Designing a minibinder against a Streptomycetaceae fatty acyl-AMP ligase

Target, fatty acyl-AMP ligase (possibly a single domain): MPVLPFPDGATAGTAGCSYRELDRRARAVAARLGQLLPPGSRVLLAYPEGADLAGAFFGCLYAGMTAVPLVLPAPGVTSAVARCVERCAPAAVLTGGDGWTALAVDRSRTQVVEADGTLVGGEPVWSLAESWRPVGVLRTAPGYQRYLDDGPAGGRLEPAMGHGDLADVVAELAQAVRLGTEEENVGWIAAVHGVEDAVWRILLPTHVAL

Starting binder: DITFEEAKDLADRLREESDDERVRAFLRRLARFLDRYARRYGEGGPYSYYVLDIVLALLKYAAEKQQ

Backbone model:
């Protein structure tokens, strides 16, 4: 499995996670989401930056869901979660197993699925990943929506980018930035980490490496 | 806030200033990406904000690499 080219300090991101492991996590998330939700469901991804967020994002794409990333500043910093749930009305919230986000969400109204490198919704990653079967996903099906948190004033959910458009844009950007050397890839990946929209930090380095 | 045309113009200006063929190729490809995107979705399309942010970050990277 090729190793993702990461910027300096990327060990907090996906730097310790091979593409094989990322795919395995994505398959597990997709399998579990398919058991719980109809295709096209909006899923809030409440995680700090890192491999768990990346796995959840790819898992939504694999399952034909609409991913809404909400990057938490740190584990346990969940003040935006309730606001985002209220604004987005997601079918489920995916989050790490630390318990803080589950406490922040009214679970009588919103399903919380804990997902990391070990379990997804209480089931083992290894078992779920083996059980996953690819699904057909329409190009126009919603794949990604950005949530812009505005603090207590509220936030807004931007129009969805379809799965096809997202894939096309990512592929075209990857072609534009492909320089070929590991050192040069580290450089532009570091610059991408400065971009607020996590989708580019997740999808672009992964696509370039493949 | 910049427009797609302004971002493309910036890429072209930075490319003209660079002696490094890899940086020049990088900037040329970003300008092409912006042109293709604008033709396909329009500069006021629903995703323009997503794309301009990442392109601007990459342009800043290219400018810093020239120094």
């Amino acid at each position: 499995m090729p190793v993702l080219p990461f910027p300096d300090g990327a060990t907090a991101g996906t730097a310790g996670c091979s593409y094989r492991e990322l795919d395995r996590r994505a398959r597990a998330v997709a399998a579990r989401l398919g058991q719980l939700l109809p295709p096209g469901s909006r899923v809030l991804l409440a995680y700090p930056e890192g491999a768990d967020l990346a796995g959840a994002f790819f898992g939504c794409l694999y399952a034909g869901m609409t991913a809404v990333p909400l990057v938490l500043p740190a584990p346990g910093v969940t003040s935006a979660v309730a606001r985002c749930v209220e604004r987005c009305a997601p079918a489920a919230v995916l989050t790490g197993g630390d318990g803080w986000t589950a406490l922040a969400v009214d679970r009588s109204r919103t399903q919380v699925v804990e997902a990391d490198g070990t379990l997804v919704g209480g089931e083992p990653v290894w078992s779920l990943a083996e059980s996953w079967r690819p699904v057909g996903v329409l190009r126009t099906a919603p794949g990604y929506q950005r949530y812009l948190d505005d603090g207590p004033a509220g936030g807004r959910l931007e129009p969805a980018m379809g799965h096809g458009d997202l894939a096309d844009v990512v592929a075209e950007l990857a072609q534009a930035v492909r320089l070929g050397t590991e050192e040069e890839n580290v450089g532009w990946i570091a610059a991408v980490h400065g971009v607020e929209d996590a989708v580019w930090r997740i999808l672009l380095p992964t696509h370039v490496a493949l | 806030d910049i427009t797609f045309e302004e971002a493309k113009d910036l890429a072209d200006r930075l490319r003209e200033e660079s002696d490094d063929e890899r940086v020049r190729a990088f900037l040329r490809r970003l300008a092409r990406f912006l042109d293709r995107y604008a033709r396909r979705y329009g500069e006021g399309g629903p995703y323009s904000y997503y794309v301009l942010d990442i392109v601007l970050a990459l342009l800043k990277y290219a400018a810093e690499k020239q120094q």

All structures and binding outcomes here were predicted from modeled interfaces, not measured.

The first trial introduced R22S/Y47V, and the binder was predicted to bind about as readily as the starting parent sequence. Binder position 22 lost its salt bridge to target E184, and V47 only grazed target M161, where tyrosine had rested against M161 and D165. New contacts, including a hydrogen bond from binder Y49 to target E158, may have compensated. Neither mutation was kept.

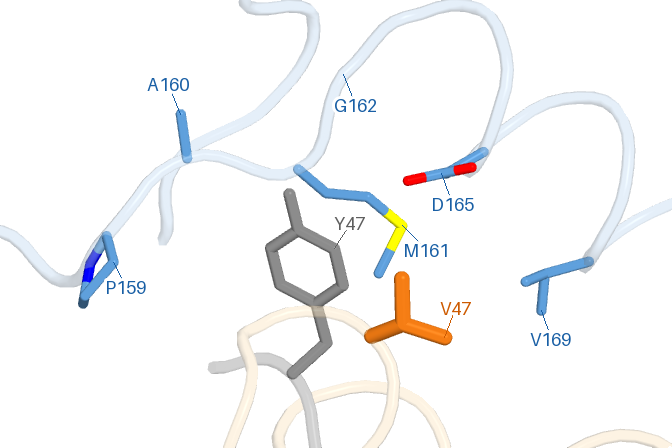
Y47V near target M161 and D165, with the old side chain in gray, the new one in orange and target residues in blue. Here and below, any dashes link polar atoms that lie close in one sampled model; a bond that most other predictions lack is treated as absent in the text.

The I54A/V55I variant was predicted to lose much of its affinity and was dropped. Binder I54 had sat among the target's hydrophobic L173, V192, W200 and L204, while V55 had no consistent contact. The variant could not be placed reliably on the target, so any explanation, such as alanine underfilling that patch, remained a guess.

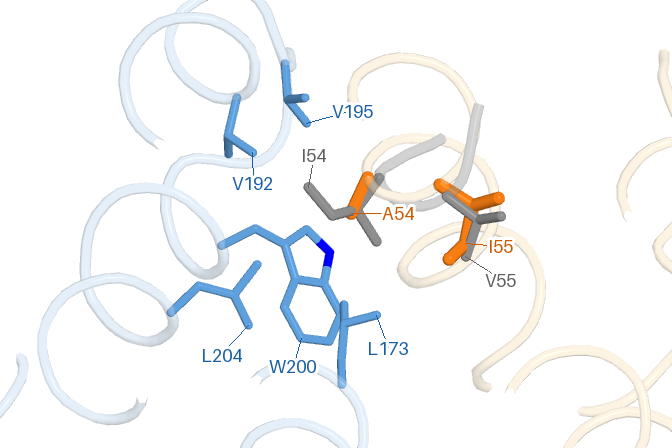
I54A/V55I with target L173, V192, W200 and L204.

Under R22L/F26W, the modeled interface became weaker, and the parent sequence stayed. Binder L22 still touched target E184 but could not form a salt bridge. W26 kept the contacts with target V177 and L179, reached W188 and hydrogen-bonded to the V177 backbone, while binder R29 lost its bond to the backbone of target A176. The larger ring may have disturbed its neighbor.

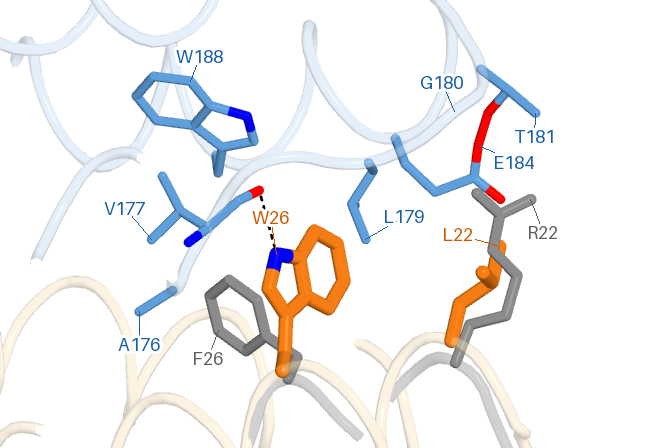
R22L/F26W with target V177, L179, E184 and W188.

R22H/L58M came out behind the parent sequence in the prediction and was set aside. Binder H22 lay against target T181 and E184 without a salt bridge, and binder D20 came close to the like-charged E184. M58 only brushed target V177 and W188, suggesting that flexible methionine fitted this hydrophobic spot less snugly than branched leucine.

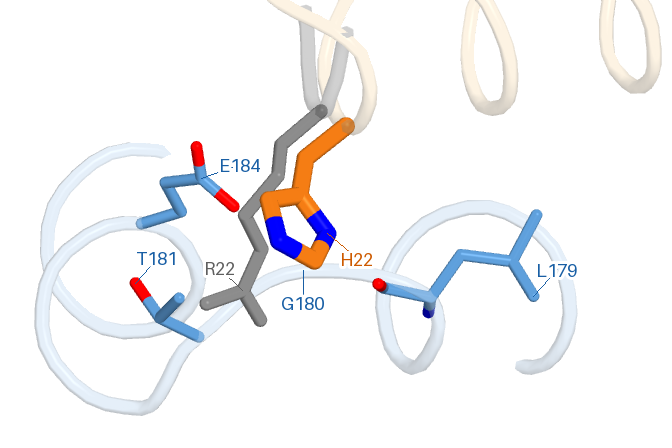
R22H with target T181 and E184.

With Y50M/Y61W, the binder was predicted to bind more readily, and this became the parent sequence. Binder M50 gave up tyrosine's contacts with target R146, E158 and P159, but kept Y144, M161 and the backbone hydrogen bond to W200, and now also packed against W200. W61 stayed on target G187, W188 and A191 and added a hydrogen bond to the G187 backbone. Better-matched nonpolar surfaces may have outweighed the lost salt bridge from binder R40 to target D168, though neither mutation could be credited alone.

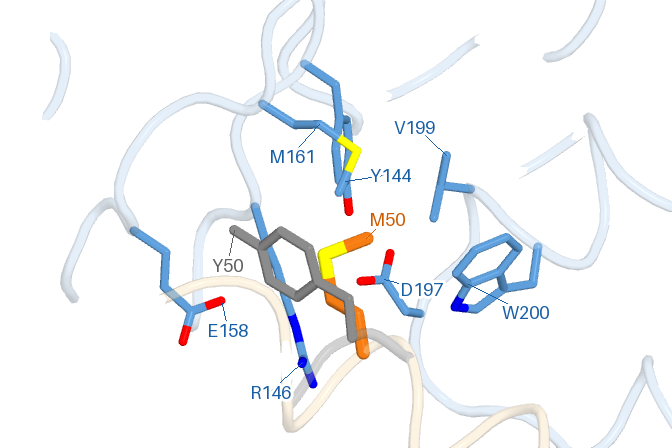
Y50M with target Y144, R146, M161 and W200.

The I54V/K65E variant gained predicted affinity and became the parent sequence. Binder V54, a methyl group smaller than isoleucine, kept target V192 and W200 but let go of L173 and L204. Binder V51 settled against W200, and W61 lost its hydrogen bond. Position 65 had no consistent target contact before or after, and the contacts did not clearly explain the gain.

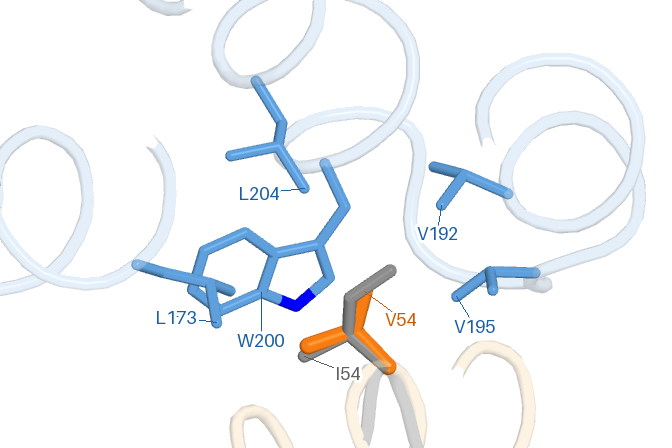
I54V with target L173, V192, W200 and L204.

Under R22N/L58W, the predicted interface became much weaker, and both mutations were discarded. Binder position 22 shifted from target L179 to E184. W58 added target L173 and L204 to leucine's V177, W188 and V192, but binder V51 lost target W200 and V54 lost V192. The bulky indole may have pushed the helix out of its seat despite touching more of the target.

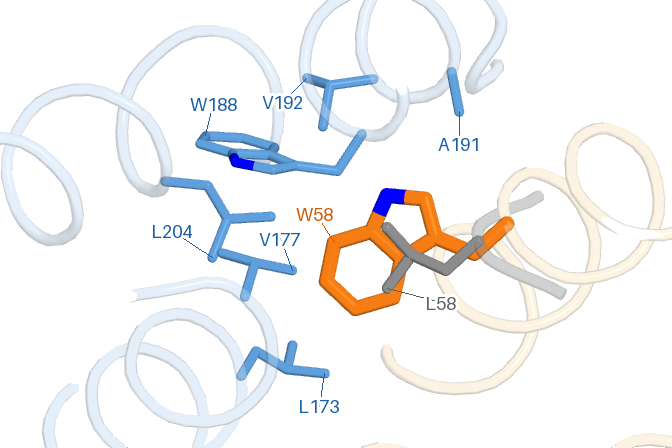
L58W with target L173, V177, W188, V192 and L204.

M50V/A57F was predicted to fall far behind the parent sequence and was not kept. Binder V50 still touched target W200 but lost Y144 and the backbone hydrogen bond. F57 pressed against target A191 and V192, where alanine had made only glancing contact with A191 and V195. Valine may have been too short, phenylalanine too bulky, or both.

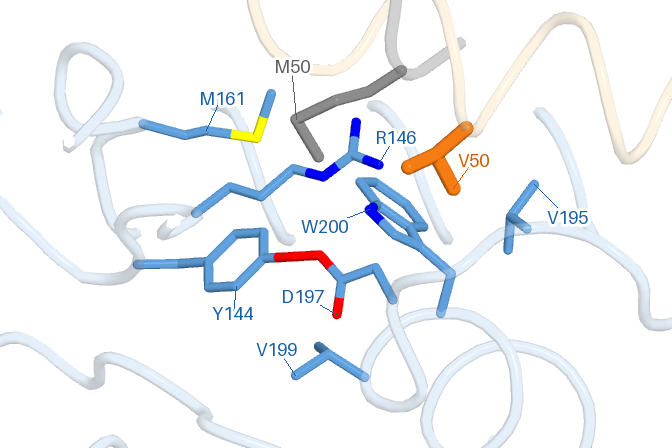
M50V with target Y144, M161 and W200.

Carrying F33L/Y47F, the binder was expected to bind far less readily, so the parent sequence stayed. Binder L33 kept target E172 and L173 but lost V169, as did binder Y41. F47 remained on target A160 and M161 but, lacking a hydroxyl, no longer hydrogen-bonded to the A160 backbone. Since Y47V had been tolerated in the first trial, uncovering V169 seemed the likelier cause, although the backgrounds differed.

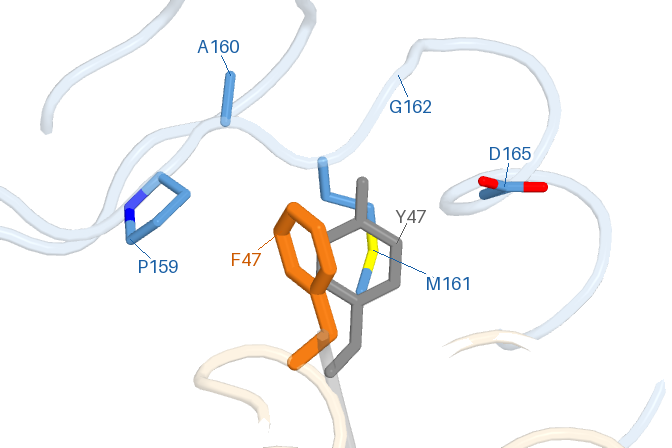
Y47F with target A160, M161 and D165.

The Y47L/L58V variant showed a large loss of predicted affinity and was dropped. Binder L47 traded the hydrogen bond to target A160 for nonpolar contacts with Y144, M161, L166 and V169. The shorter V58 held only target W188, losing V177 and V192. Binder M50 lost its backbone bond to target W200 and V51 lost its contact there, suggesting that the helix had shifted.

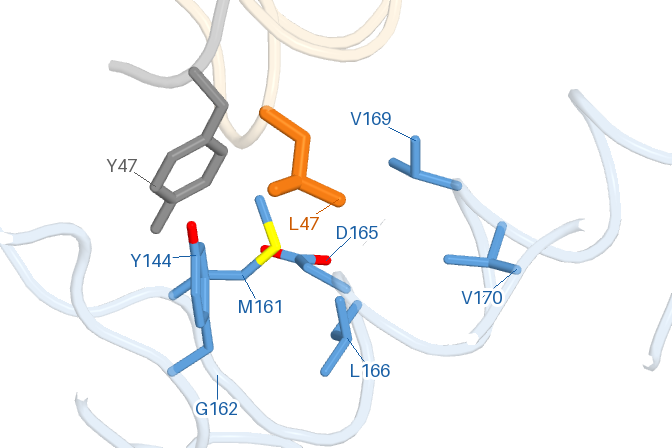
Y47L with target Y144, M161, L166 and V169.

Under Y37F/D53E, the modeled interface became stronger, and the variant became the parent sequence. Binder F37 rested on target V169 just as tyrosine had. Binder D53 had only skimmed target V195 in the previous parent sequence, whereas E53 lay against it, formed a salt bridge with R146 and hydrogen-bonded to the backbone of E196 and D197. Glutamate's extra reach plausibly outweighed its closeness to the negative D197 side chain, though it was not tried alone. Binder M50 also picked up target M161 and V199.

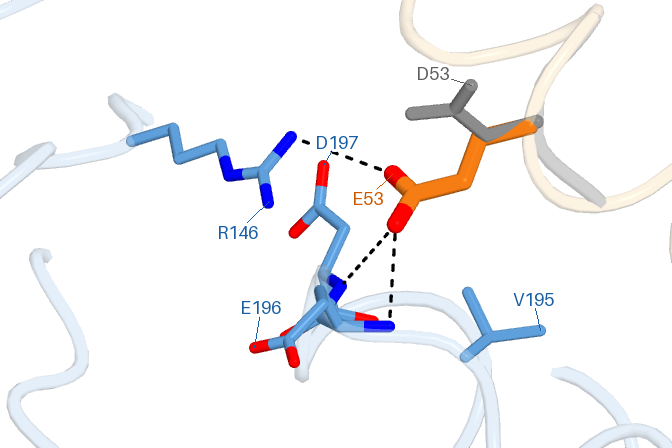
D53E with target R146, V195, E196 and D197.

F33H/M50A came out far behind the parent sequence in the prediction and was discarded. Binder H33 hydrogen-bonded to target E172 and touched A176 but left the hydrophobic V169 and L173. A50 kept only target W200, losing Y144, M161, V199 and the backbone bond. A new polar contact apparently could not repay so much lost nonpolar packing.

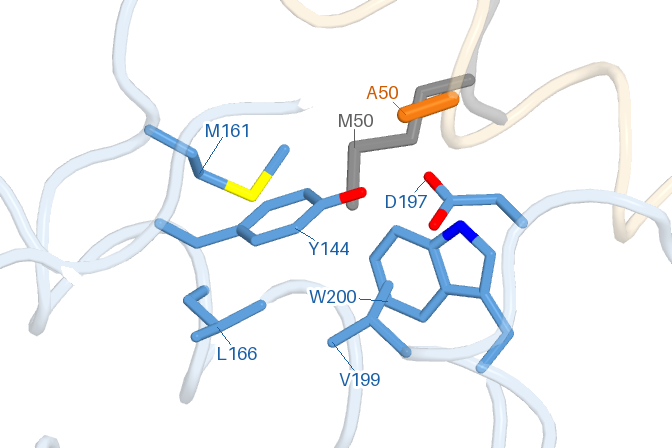
M50A with target Y144, M161, V199 and W200.

With F26H/M50K, the binder was predicted to bind far less readily, and the parent sequence stayed. Binder H26 touched target V177 but no longer L179 or W188. K50 formed a salt bridge with target E158 and still met W200, but gave up Y144, M161, V199 and the backbone bond. Both mutations put polar groups into largely hydrophobic sites, which probably cost more than the salt bridge returned.

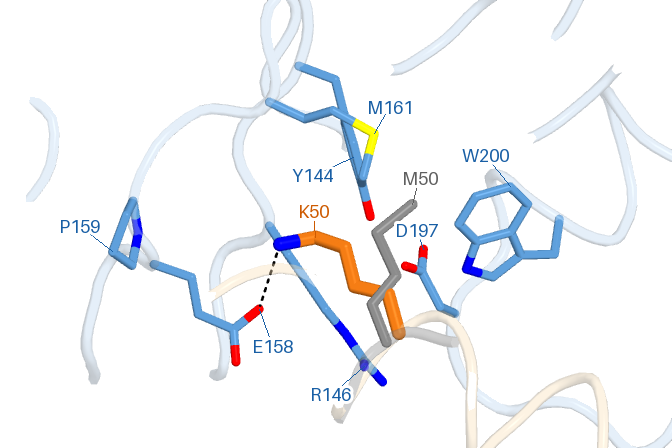
M50K with target Y144, E158, M161 and W200.

The M50F/V54G variant lost predicted affinity and was not kept. Binder F50 preserved most of methionine's contacts, including the backbone bond to target W200, but exchanged Y144 for D197. G54 hardly met the target, where valine had touched L173 and W200, and binder E53 lost its bond to the backbone of target E196. Glycine may have left a gap and loosened the helix, yet the loss was milder than with I54A/V55I, so size at position 54 could not explain everything.

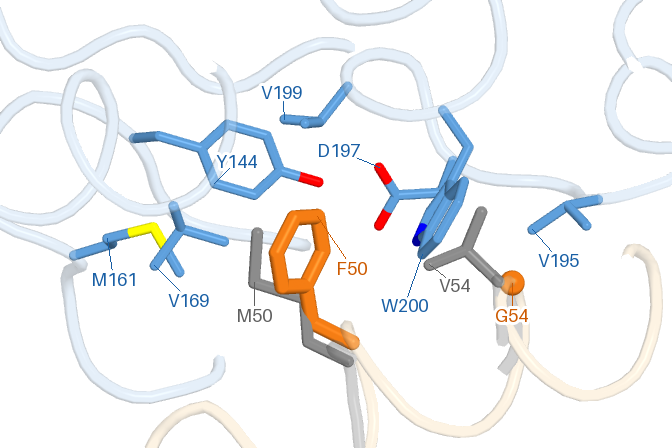
M50F/V54G with target Y144, M161, V199 and W200.

Under F26S/F33V, the predicted interface became much weaker, and both mutations were dropped. Binder S26 hydrogen-bonded to the backbone of target A176 but abandoned V177, L179 and W188, while V33 lost target V169. Binder R29 swapped its backbone bonds to target A176 and R178 for a salt bridge with E172. The small side chains probably left bare the hydrophobic surface that the rings had covered.

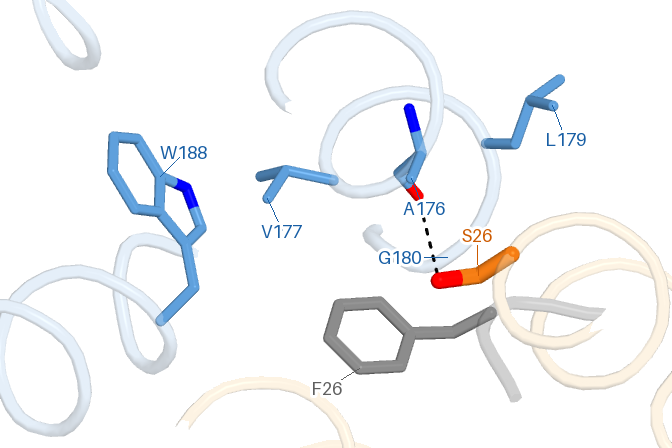
F26S with target A176, V177, L179 and W188.

The best design overall carried Y37F/Y50M/D53E/I54V/Y61W/K65E. It had a confidently modeled interface and was predicted to bind far better than the starting binder.

Final binder: DITFEEAKDLADRLREESDDERVRAFLRRLARFLDRFARRYGEGGPYSYMVLEVVLALLKWAAEEQQ

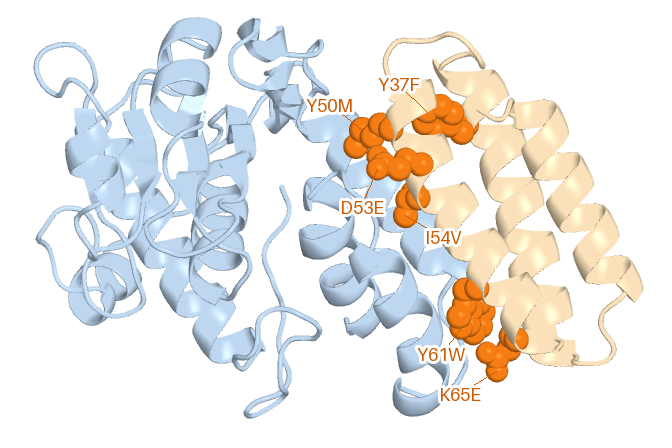
The final complex, with the target in pale blue, the binder in pale orange and side chains that differ from the start as orange spheres.

The predictions favored a closely fitted hydrophobic core, although mutations always came in pairs, so single-position preferences remained inferences. On the binder's second helix, they favored phenylalanine at 26 over target V177, L179 and W188, and at 33 and 37 over target V169. On the third helix, they favored methionine at 50 against target Y144, M161, V199 and W200, valine at 54 against W200, leucine at 58 among V177, W188 and V192, and tryptophan at 61 over G187, W188 and A191.

Around that core, the favored design paired binder E53 with target R146, R40 with D168, Y41 and Y47 with D165, and R29 with the backbone of A176 and R178. It also kept R22 on target E184, though R22S/Y47V suggested some latitude at 22 and 47. The predictions disfavored variants with small or polar side chains at 26, 33 or 50, alanine or glycine at 54, a bulky ring at 57, or methionine, valine or tryptophan at 58. They also went against buying a hydrogen bond or salt bridge at the cost of hydrophobic packing.